Designing an Antibody Fv Against a Burkholderia LuxR Family Protein

The target is a bacterial regulatory protein of the LuxR family from Burkholderia oklahomensis, or possibly one domain of it.

Target sequence: MQALSSAAAPEPAVTLSPRERQVLNRVVRGRTSARIAEWLHLSVETVETYRLRLMRKLGVGDITGLMRLASKEGMPDTGNG

Starting Fv: VH: QVQLVQSGAEVKKPGSSVKVSCKASGYTFTNNFSNWVRQAPGQGLEWMGWIFPGNSSAYYNPKFKGRVTITADKSTSTAYMELSSLRSEDTAVYYCARGGRVIIIDYWGQGTTVTVSS VL: DIVMTQSPDSLAVSLGERATINCRSSQSLLDDEGDNELEWYQQKPGQPPKLLIYKASNRFSGVPDRFSGSGSGTDFTLTISSLQAEDVAVYYCFHDLSLPLTFGGGTKVEIK

In silico complex, binder last:
């Protein structure tokens, strides 16, 4: 769950897999799920799965929120990385 | 303990709007999703959308085609769902529900009955 | 949209006997991390739904051992091993794999 105790340390950075990072990078550039699927050789359904997982991991409710978060802080590992 | 307390029953005319409130306690409101789900009489459950109150980002189920708006007031730990251009088929019980990042819907409010009739 | 299909629509089971509820999704709910993104909810008459099972097979806090979930991919089962009177309810499956999120149509369980 968490890498560190919330009582003793700052909240741990969110860890994204290489595939999650690839999807996030293209989402923030405004790519559609279809274009991301073509680029990464995945189904559109699989890309949609990654989009939801990214929203859950990063604490945002929509794609615009993902784009805003990623552009301000790069990856949402809270700048500890 | 997690608690979600919703506003009282509403009777509305077709074409009007309703705004249902959901006051949260017992958890960090800004760091958890707030979902809205409805259930028409004798029917199943229908997910309407959600909001992450910490940044106000929200997603709406396309089935409602721009009629639903979900907002949150961080200072009162209260989520809101507004449904506009009401029709008789919008008669339902409306639930708010908390979700974390692992379990998207874990705790539910008591429900708010909205009746749309002429 | 992922379509969630439950069967049967209703069933009557004798007290103490096993109840089996099925849920089929229109696409696989198994993600590349090995999780099936499927939940089961119980809704007793006049009450809001209550979470029973998350990620297909994990019992939520306070849920009795007689409830278990199984299955993977597109086919899932909720089992009540020894039906009790308080288990009379409608049971819903739900996926949280991709937006929008959707519920199954429900299965009503009654005492025979």

Numbering is sequential along each chain. Binder residues carry H: (heavy) or L: (light), and target residues have no prefix. Every structure and binding outcome here is computed, and none is measured.

The site centres on a helix presenting Glu48, Thr49, Tyr50, the hydrophobic Leu52 and Met55, and the basic Arg53, Arg56 and Lys57, followed by a loop from Gly59 to Asp62. The light chain mostly covers the helix, the heavy chain covers the loop, and both reach Arg56. Each mutant is built on and compared with the baseline, the best design so far.

1. The predicted outcome of H:Ser56Glu/L:Asp32Ser for engagement of the target is an improvement. L:Asp32 forms a salt bridge with Arg53 and a hydrogen bond with Tyr50, whereas serine only rests against Tyr50. Neither residue at H:56 contacts the target steadily, so the contacts do not explain the gain. Both edits enter the baseline.

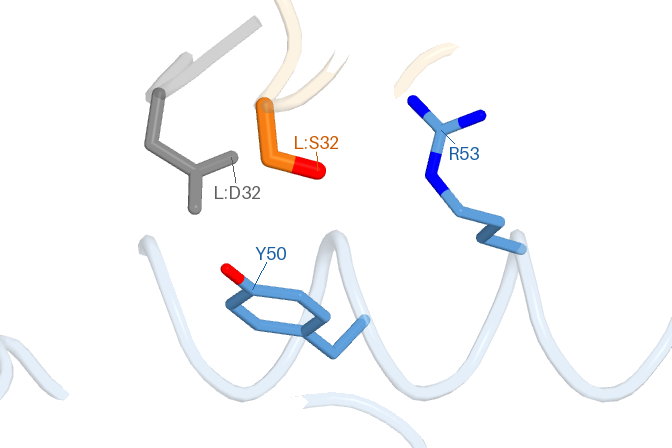
L:Asp32Ser beside Tyr50 and Arg53, with the old side chain gray, the new one orange and target residues blue. In every panel, a dashed line is a polar contact in that particular model; a bond that most other predictions lack is treated as absent in the text.

2. With H:Arg98Glu/H:Arg101Leu/L:Glu33Gln/L:Leu99Met, predicted binding comes out far weaker than for the baseline, which stays. The mutant cannot be placed reliably, so we reason from the old contacts. H:Arg101 hydrogen-bonds to the Lys57 backbone, which a leucine side chain cannot do, and glutamine lacks the charge that pairs L:Glu33 with Arg53 and Lys57. Either change could matter, but neither is isolated.

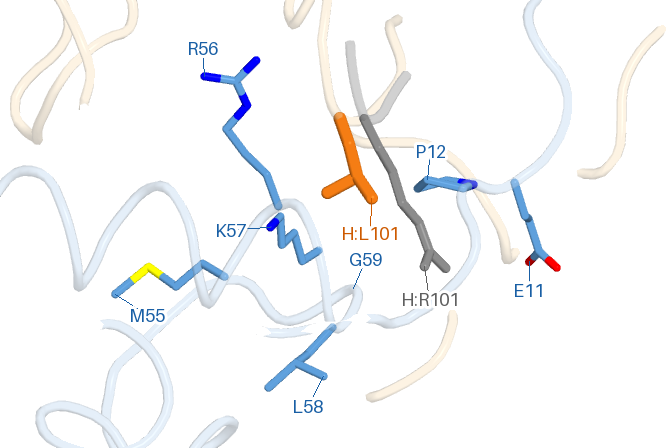
H:Arg101Leu overlaid on the baseline pose, near Arg56, Lys57 and Gly59.

3. The outcome of H:Phe33Glu/H:Arg101Asp/L:Glu33Leu/L:Tyr54Arg is a large loss of predicted binding. No dependable pose emerges, and the edits are dropped. H:Phe33 lies against Arg56 and Val60, where a carboxylate is probably a poor substitute for a ring, and leucine cannot keep the L:Glu33 salt bridges. Adding acids near a basic helix does not automatically help.

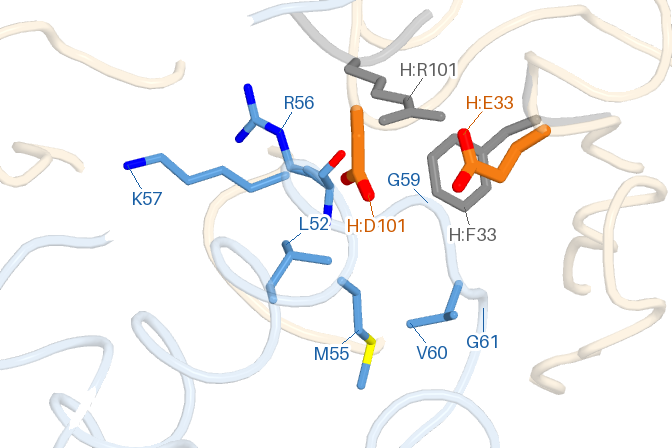
H:Arg101Asp and H:Phe33Glu overlaid on the baseline pose, near Arg56, Lys57 and Val60.

4. Honestly, the H:Ala58Glu/H:Val102Ala/L:Tyr54Asn/L:Phe60Leu mutant looks like a large step backward in the predictions. Its placement is uncertain, and the old contacts explain little. H:Val102 bonds to Arg56 through its backbone, which alanine retains, and neither light-chain position has a steady partner. H:Ala58 grazes Gly61 and Asp62, so glutamate might be crowded or repelled there. The baseline stands.

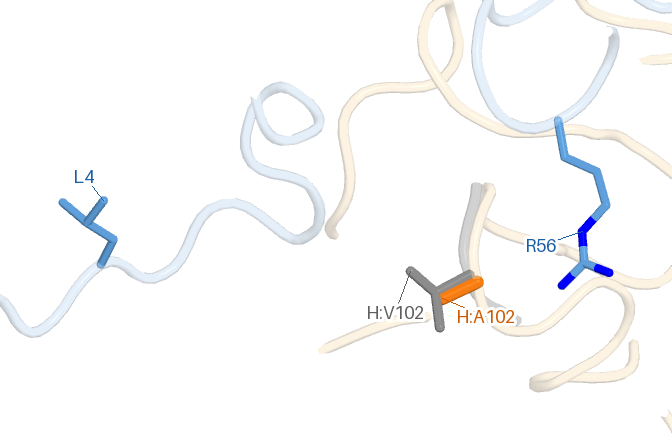
H:Val102Ala with the target's Leu4 and Arg56.

5. For modelled engagement of the target, H:Asn55Met/H:Ile104Pro brings a large loss. The mutant has no trustworthy pose and is set aside. H:Asn55 hydrogen-bonds to the Gly59 backbone, and methionine has no amide to continue that. H:Ile104 leans on Arg56, and proline could reshape its loop, CDR-H3. This pair alone cannot separate the effects.

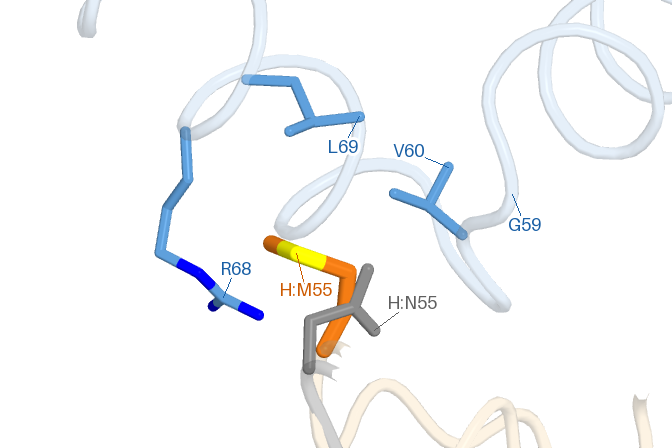
H:Asn55Met overlaid on the baseline pose, near Gly59, Val60 and Arg68.

6. With L:Glu33Lys/L:Glu37Asn/L:Leu97Ile/L:Ser98Lys, computed binding comes out weaker than for the baseline. L:Lys98 gains a salt bridge with Glu48, and L:Ile97 still meets Thr49. However, L:33 loses its bridges to Arg53 and Lys57, L:37 trades its Arg56 bridge for a hydrogen bond, and contacts with Glu45 and Tyr50 disappear. Facing basic residues with L:Lys33 plausibly outweighs the new pairing. Nothing is kept.

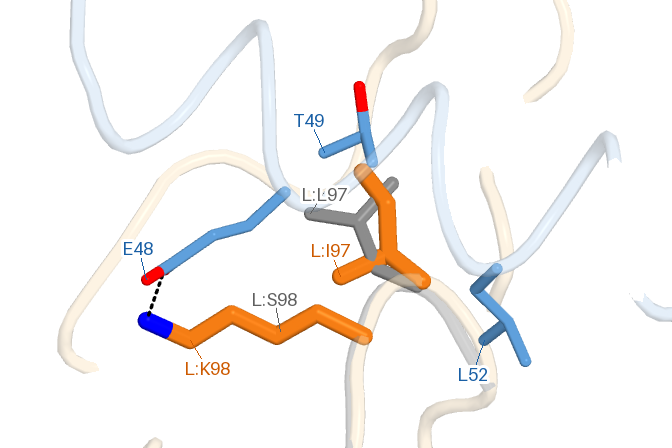
L:Ser98Lys and L:Leu97Ile near Glu48, Thr49 and Leu52, with the baseline overlaid on the mutant's pose.

7. The outcome of H:Asp106Glu/L:Glu37Leu is a predicted loss of binding. L:Glu37 forms a salt bridge with Arg56, while leucine hardly reaches it, and the binder shifts. H:106 has no steady contact either way. A nonpolar side chain may be unwelcome beside this charged patch, though the edits are not separated. The baseline is unchanged.

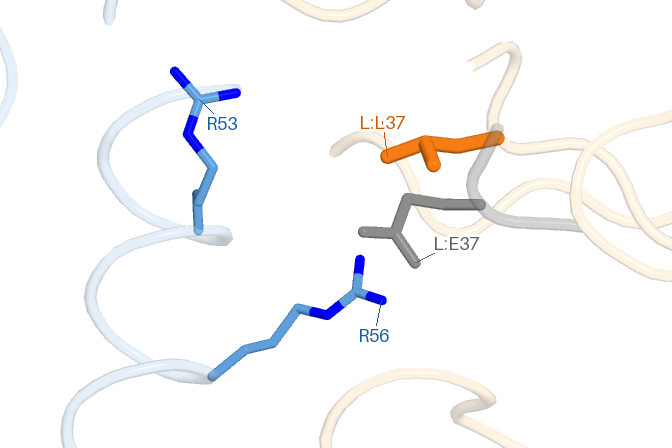
L:Glu37Leu with Arg53 and Arg56.

8. The H:Arg98Ala/L:Asp35Pro/L:Phe60Gly/L:Leu99Ala mutant looks like a step backward in modelled binding. L:Leu99 nestles against Leu52 and Met55, whereas alanine only brushes Leu52. The binder moves, gaining heavy-chain contacts with the target's Leu4 but losing the L:Ser32 contact with Tyr50 and the L:Glu33 bridge to Lys57. Uncovering the hydrophobic patch probably contributes, and the edits are discarded.

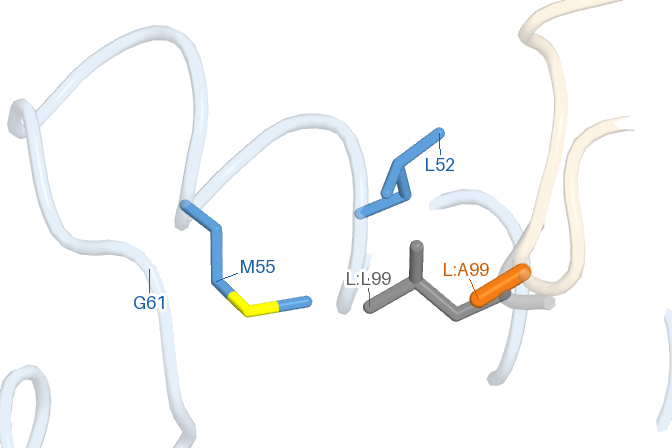
L:Leu99Ala with Leu52, Met55 and Gly61.

9. The predicted outcome of H:Gly100Ser/H:Ile104Pro/L:Asp35Asn/L:Leu97Ile for engagement is an improvement. H:Ser100 gains a hydrogen bond from its backbone to Arg56, while H:Pro104 gives up most of isoleucine's contact with that residue. L:Asn35 just reaches Arg53, and L:Ile97 stays against Thr49. No single edit can be credited, and all four join the baseline. Since proline is tolerated here, H:Asn55Met becomes the likelier cause in mutant 5.

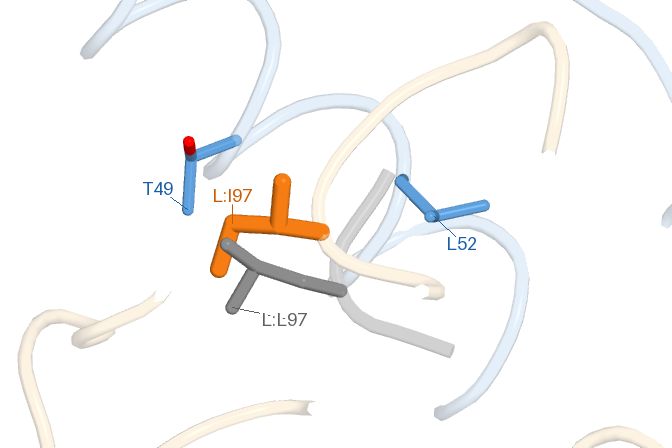
L:Leu97Ile with Thr49 and Leu52.

10. With L:Glu37Gln/L:Ser98Val, predicted binding comes out stronger than for the baseline. L:Glu37, by now paired with Arg53, gives way to a glutamine that merely skims Arg56, so charge here seems dispensable. L:Ser98 touches Glu48, while valine covers both Glu48 and Thr49, and L:Ser32 gains a hydrogen bond to Tyr50. Valine's branched side chain may fit the helix more closely, although the gain belongs to the pair. Both edits carry forward.

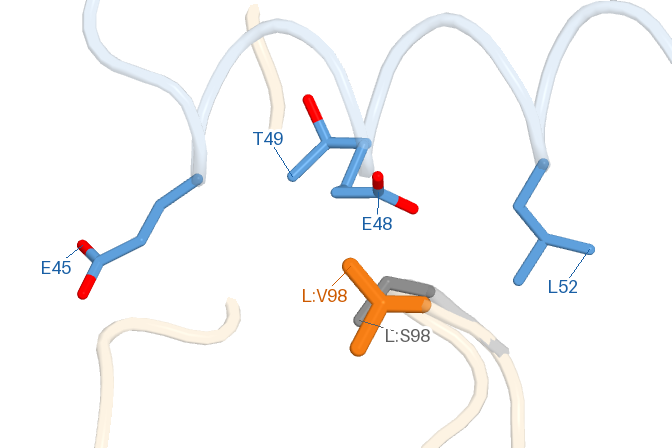
L:Ser98Val with Glu45, Glu48, Thr49 and Leu52.

11. The outcome of H:Phe52His/H:Asn55Leu/H:Arg101Glu/L:Asp31Trp is a large loss of computed binding. In the baseline, H:Phe52 covers Gly59 and Val60, H:Asn55 and H:Arg101 bond to the target's backbone, and L:Asp31 forms a salt bridge with Arg53. Each replacement alters the chemistry behind one of these contacts, but without a credible pose we cannot apportion the loss. None is retained.

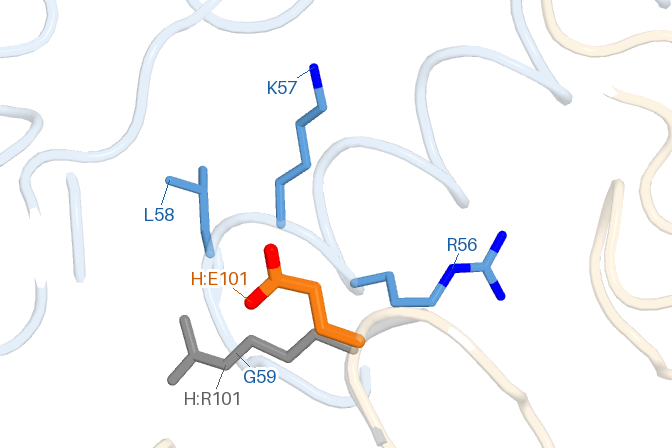
H:Arg101Glu overlaid on the baseline pose, beside Arg56 through Gly59.

12. Honestly, the H:Trp50Tyr/H:Arg101Asn mutant looks like a large step backward for predicted binding. It finds no reliable pose, and the baseline stays. H:Trp50 lies across Leu52 and Gly61 and hydrogen-bonds to the Gly61 backbone, while H:Arg101 reaches the Lys57 backbone. Both replacements can donate hydrogen bonds, suggesting that reach and shape matter too.

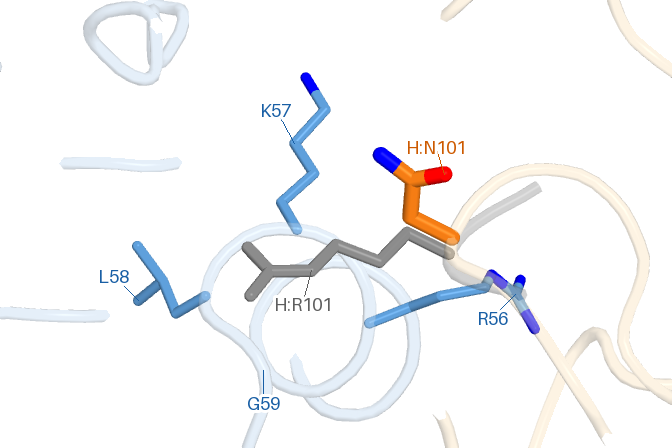
H:Arg101Asn overlaid on the baseline pose, beside Arg56 through Gly59.

13. For modelled engagement, the outcome of H:Asn31Gly/H:Phe52Gly/H:Tyr59Ile/L:Asp31Glu is a large loss. L:Glu31 preserves the Arg53 salt bridge, and H:59 remains peripheral. But H:31 loses its hydrogen bond to Glu11, and H:Gly52 no longer covers Gly59 and Val60. The pose changes, and H:Trp50, H:Asn55 and H:Ser57 all lose contacts with the target loop. The H:Phe52 ring may help seat these neighbours. The edits are dropped.

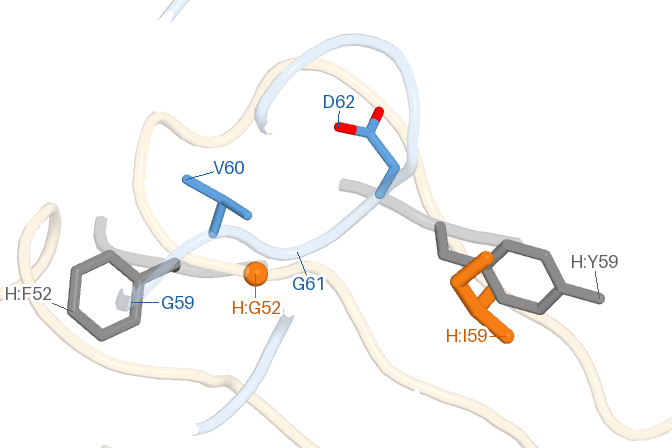
H:Phe52Gly and H:Tyr59Ile beside Gly59 through Asp62.

14. With H:Phe33Leu/H:Tyr59Lys, expected binding comes out far weaker than for the baseline, which is kept. The mutant's position is unresolved. H:Phe33 sits against Arg56 and Val60, whereas H:Tyr59 only grazes Gly61 and Asp62. Together with mutant 3, this suggests that H:33 needs a flat aromatic face, though neither mutant isolates that position.

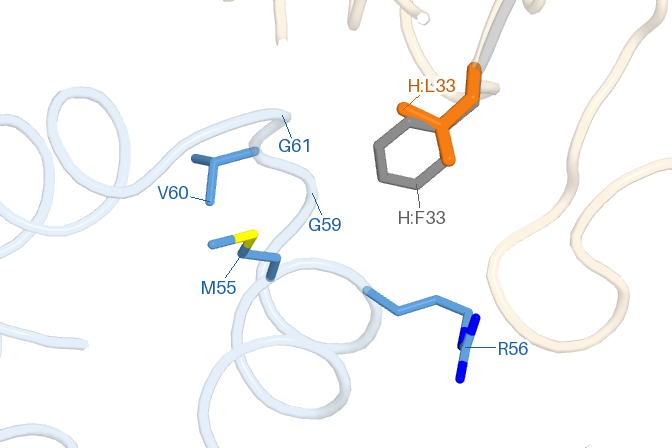
H:Phe33Leu overlaid on the baseline pose, near Met55, Arg56 and Val60.

15. The outcome of H:Pro104Thr/L:Val98Ile is no real change in predicted binding. Threonine hydrogen-bonds to Arg56, which proline scarcely contacts, and isoleucine meets Glu48 and Thr49 as valine does. Both positions seem to allow some latitude, and an added hydrogen bond need not bring a net gain. The baseline stays.

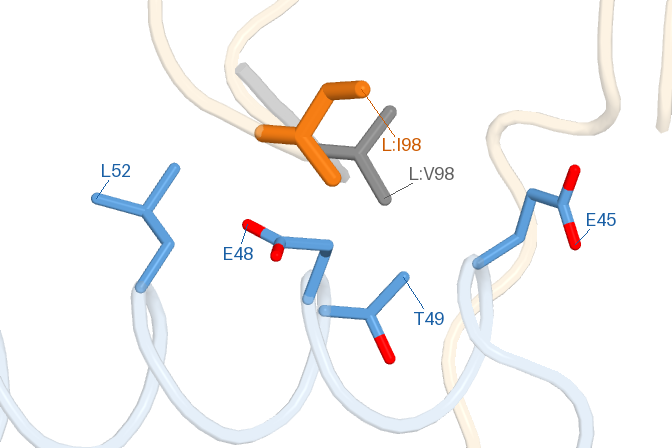
L:Val98Ile with Glu45, Glu48, Thr49 and Leu52.

The best design overall is mutant 10, which carries H:Ser56Glu/H:Gly100Ser/H:Ile104Pro and L:Asp32Ser/L:Asp35Asn/L:Glu37Gln/L:Leu97Ile/L:Ser98Val. It is predicted to bind far better than the starting Fv, with moderate confidence in the modelled interface.

Final Fv: VH: QVQLVQSGAEVKKPGSSVKVSCKASGYTFTNNFSNWVRQAPGQGLEWMGWIFPGNESAYYNPKFKGRVTITADKSTSTAYMELSSLRSEDTAVYYCARGSRVIPIDYWGQGTTVTVSS VL: DIVMTQSPDSLAVSLGERATINCRSSQSLLDSEGNNQLEWYQQKPGQPPKLLIYKASNRFSGVPDRFSGSGSGTDFTLTISSLQAEDVAVYYCFHDIVLPLTFGGGTKVEIK

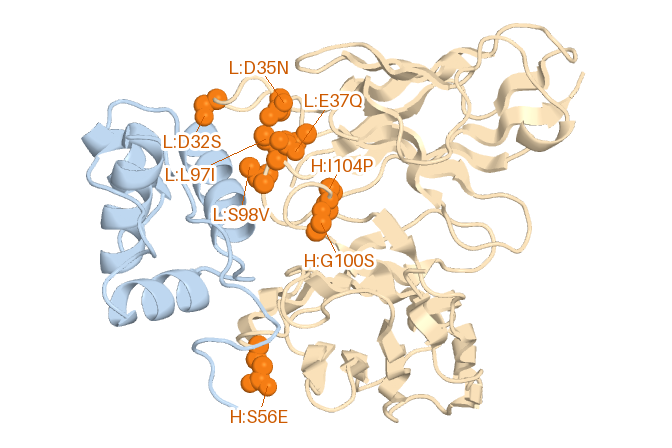
The final complex, with the target pale blue, the binder pale orange and side chains that differ from the start as orange spheres.

What does this target want? Because the edits come in groups, each preference is an inference. Around Arg56 and the Gly59 to Asp62 loop, the predictions favor the aromatic faces of H:Phe33, H:Trp50 and H:Phe52. They also favor the polar H:Asn55, H:Ser57 and H:Arg101, which hydrogen-bond to the target's backbone in a region left accessible by glycines. Every mutant replacing one of those aromatics, H:Asn55 or H:Arg101 fares far worse.

Along the helix, the predictions favor acids at L:31, L:33 and L:96 facing Arg53, Lys57 and Arg56, branched nonpolar residues at L:97 and L:98 by Thr49, and leucine at L:99 over Leu52 and Met55. Neutral polar residues serve at L:32 and L:37. They argue against stripping away the side chains that cover nonpolar surface, putting positive charge opposite the basic patch, or trading backbone hydrogen bonds for extra acids.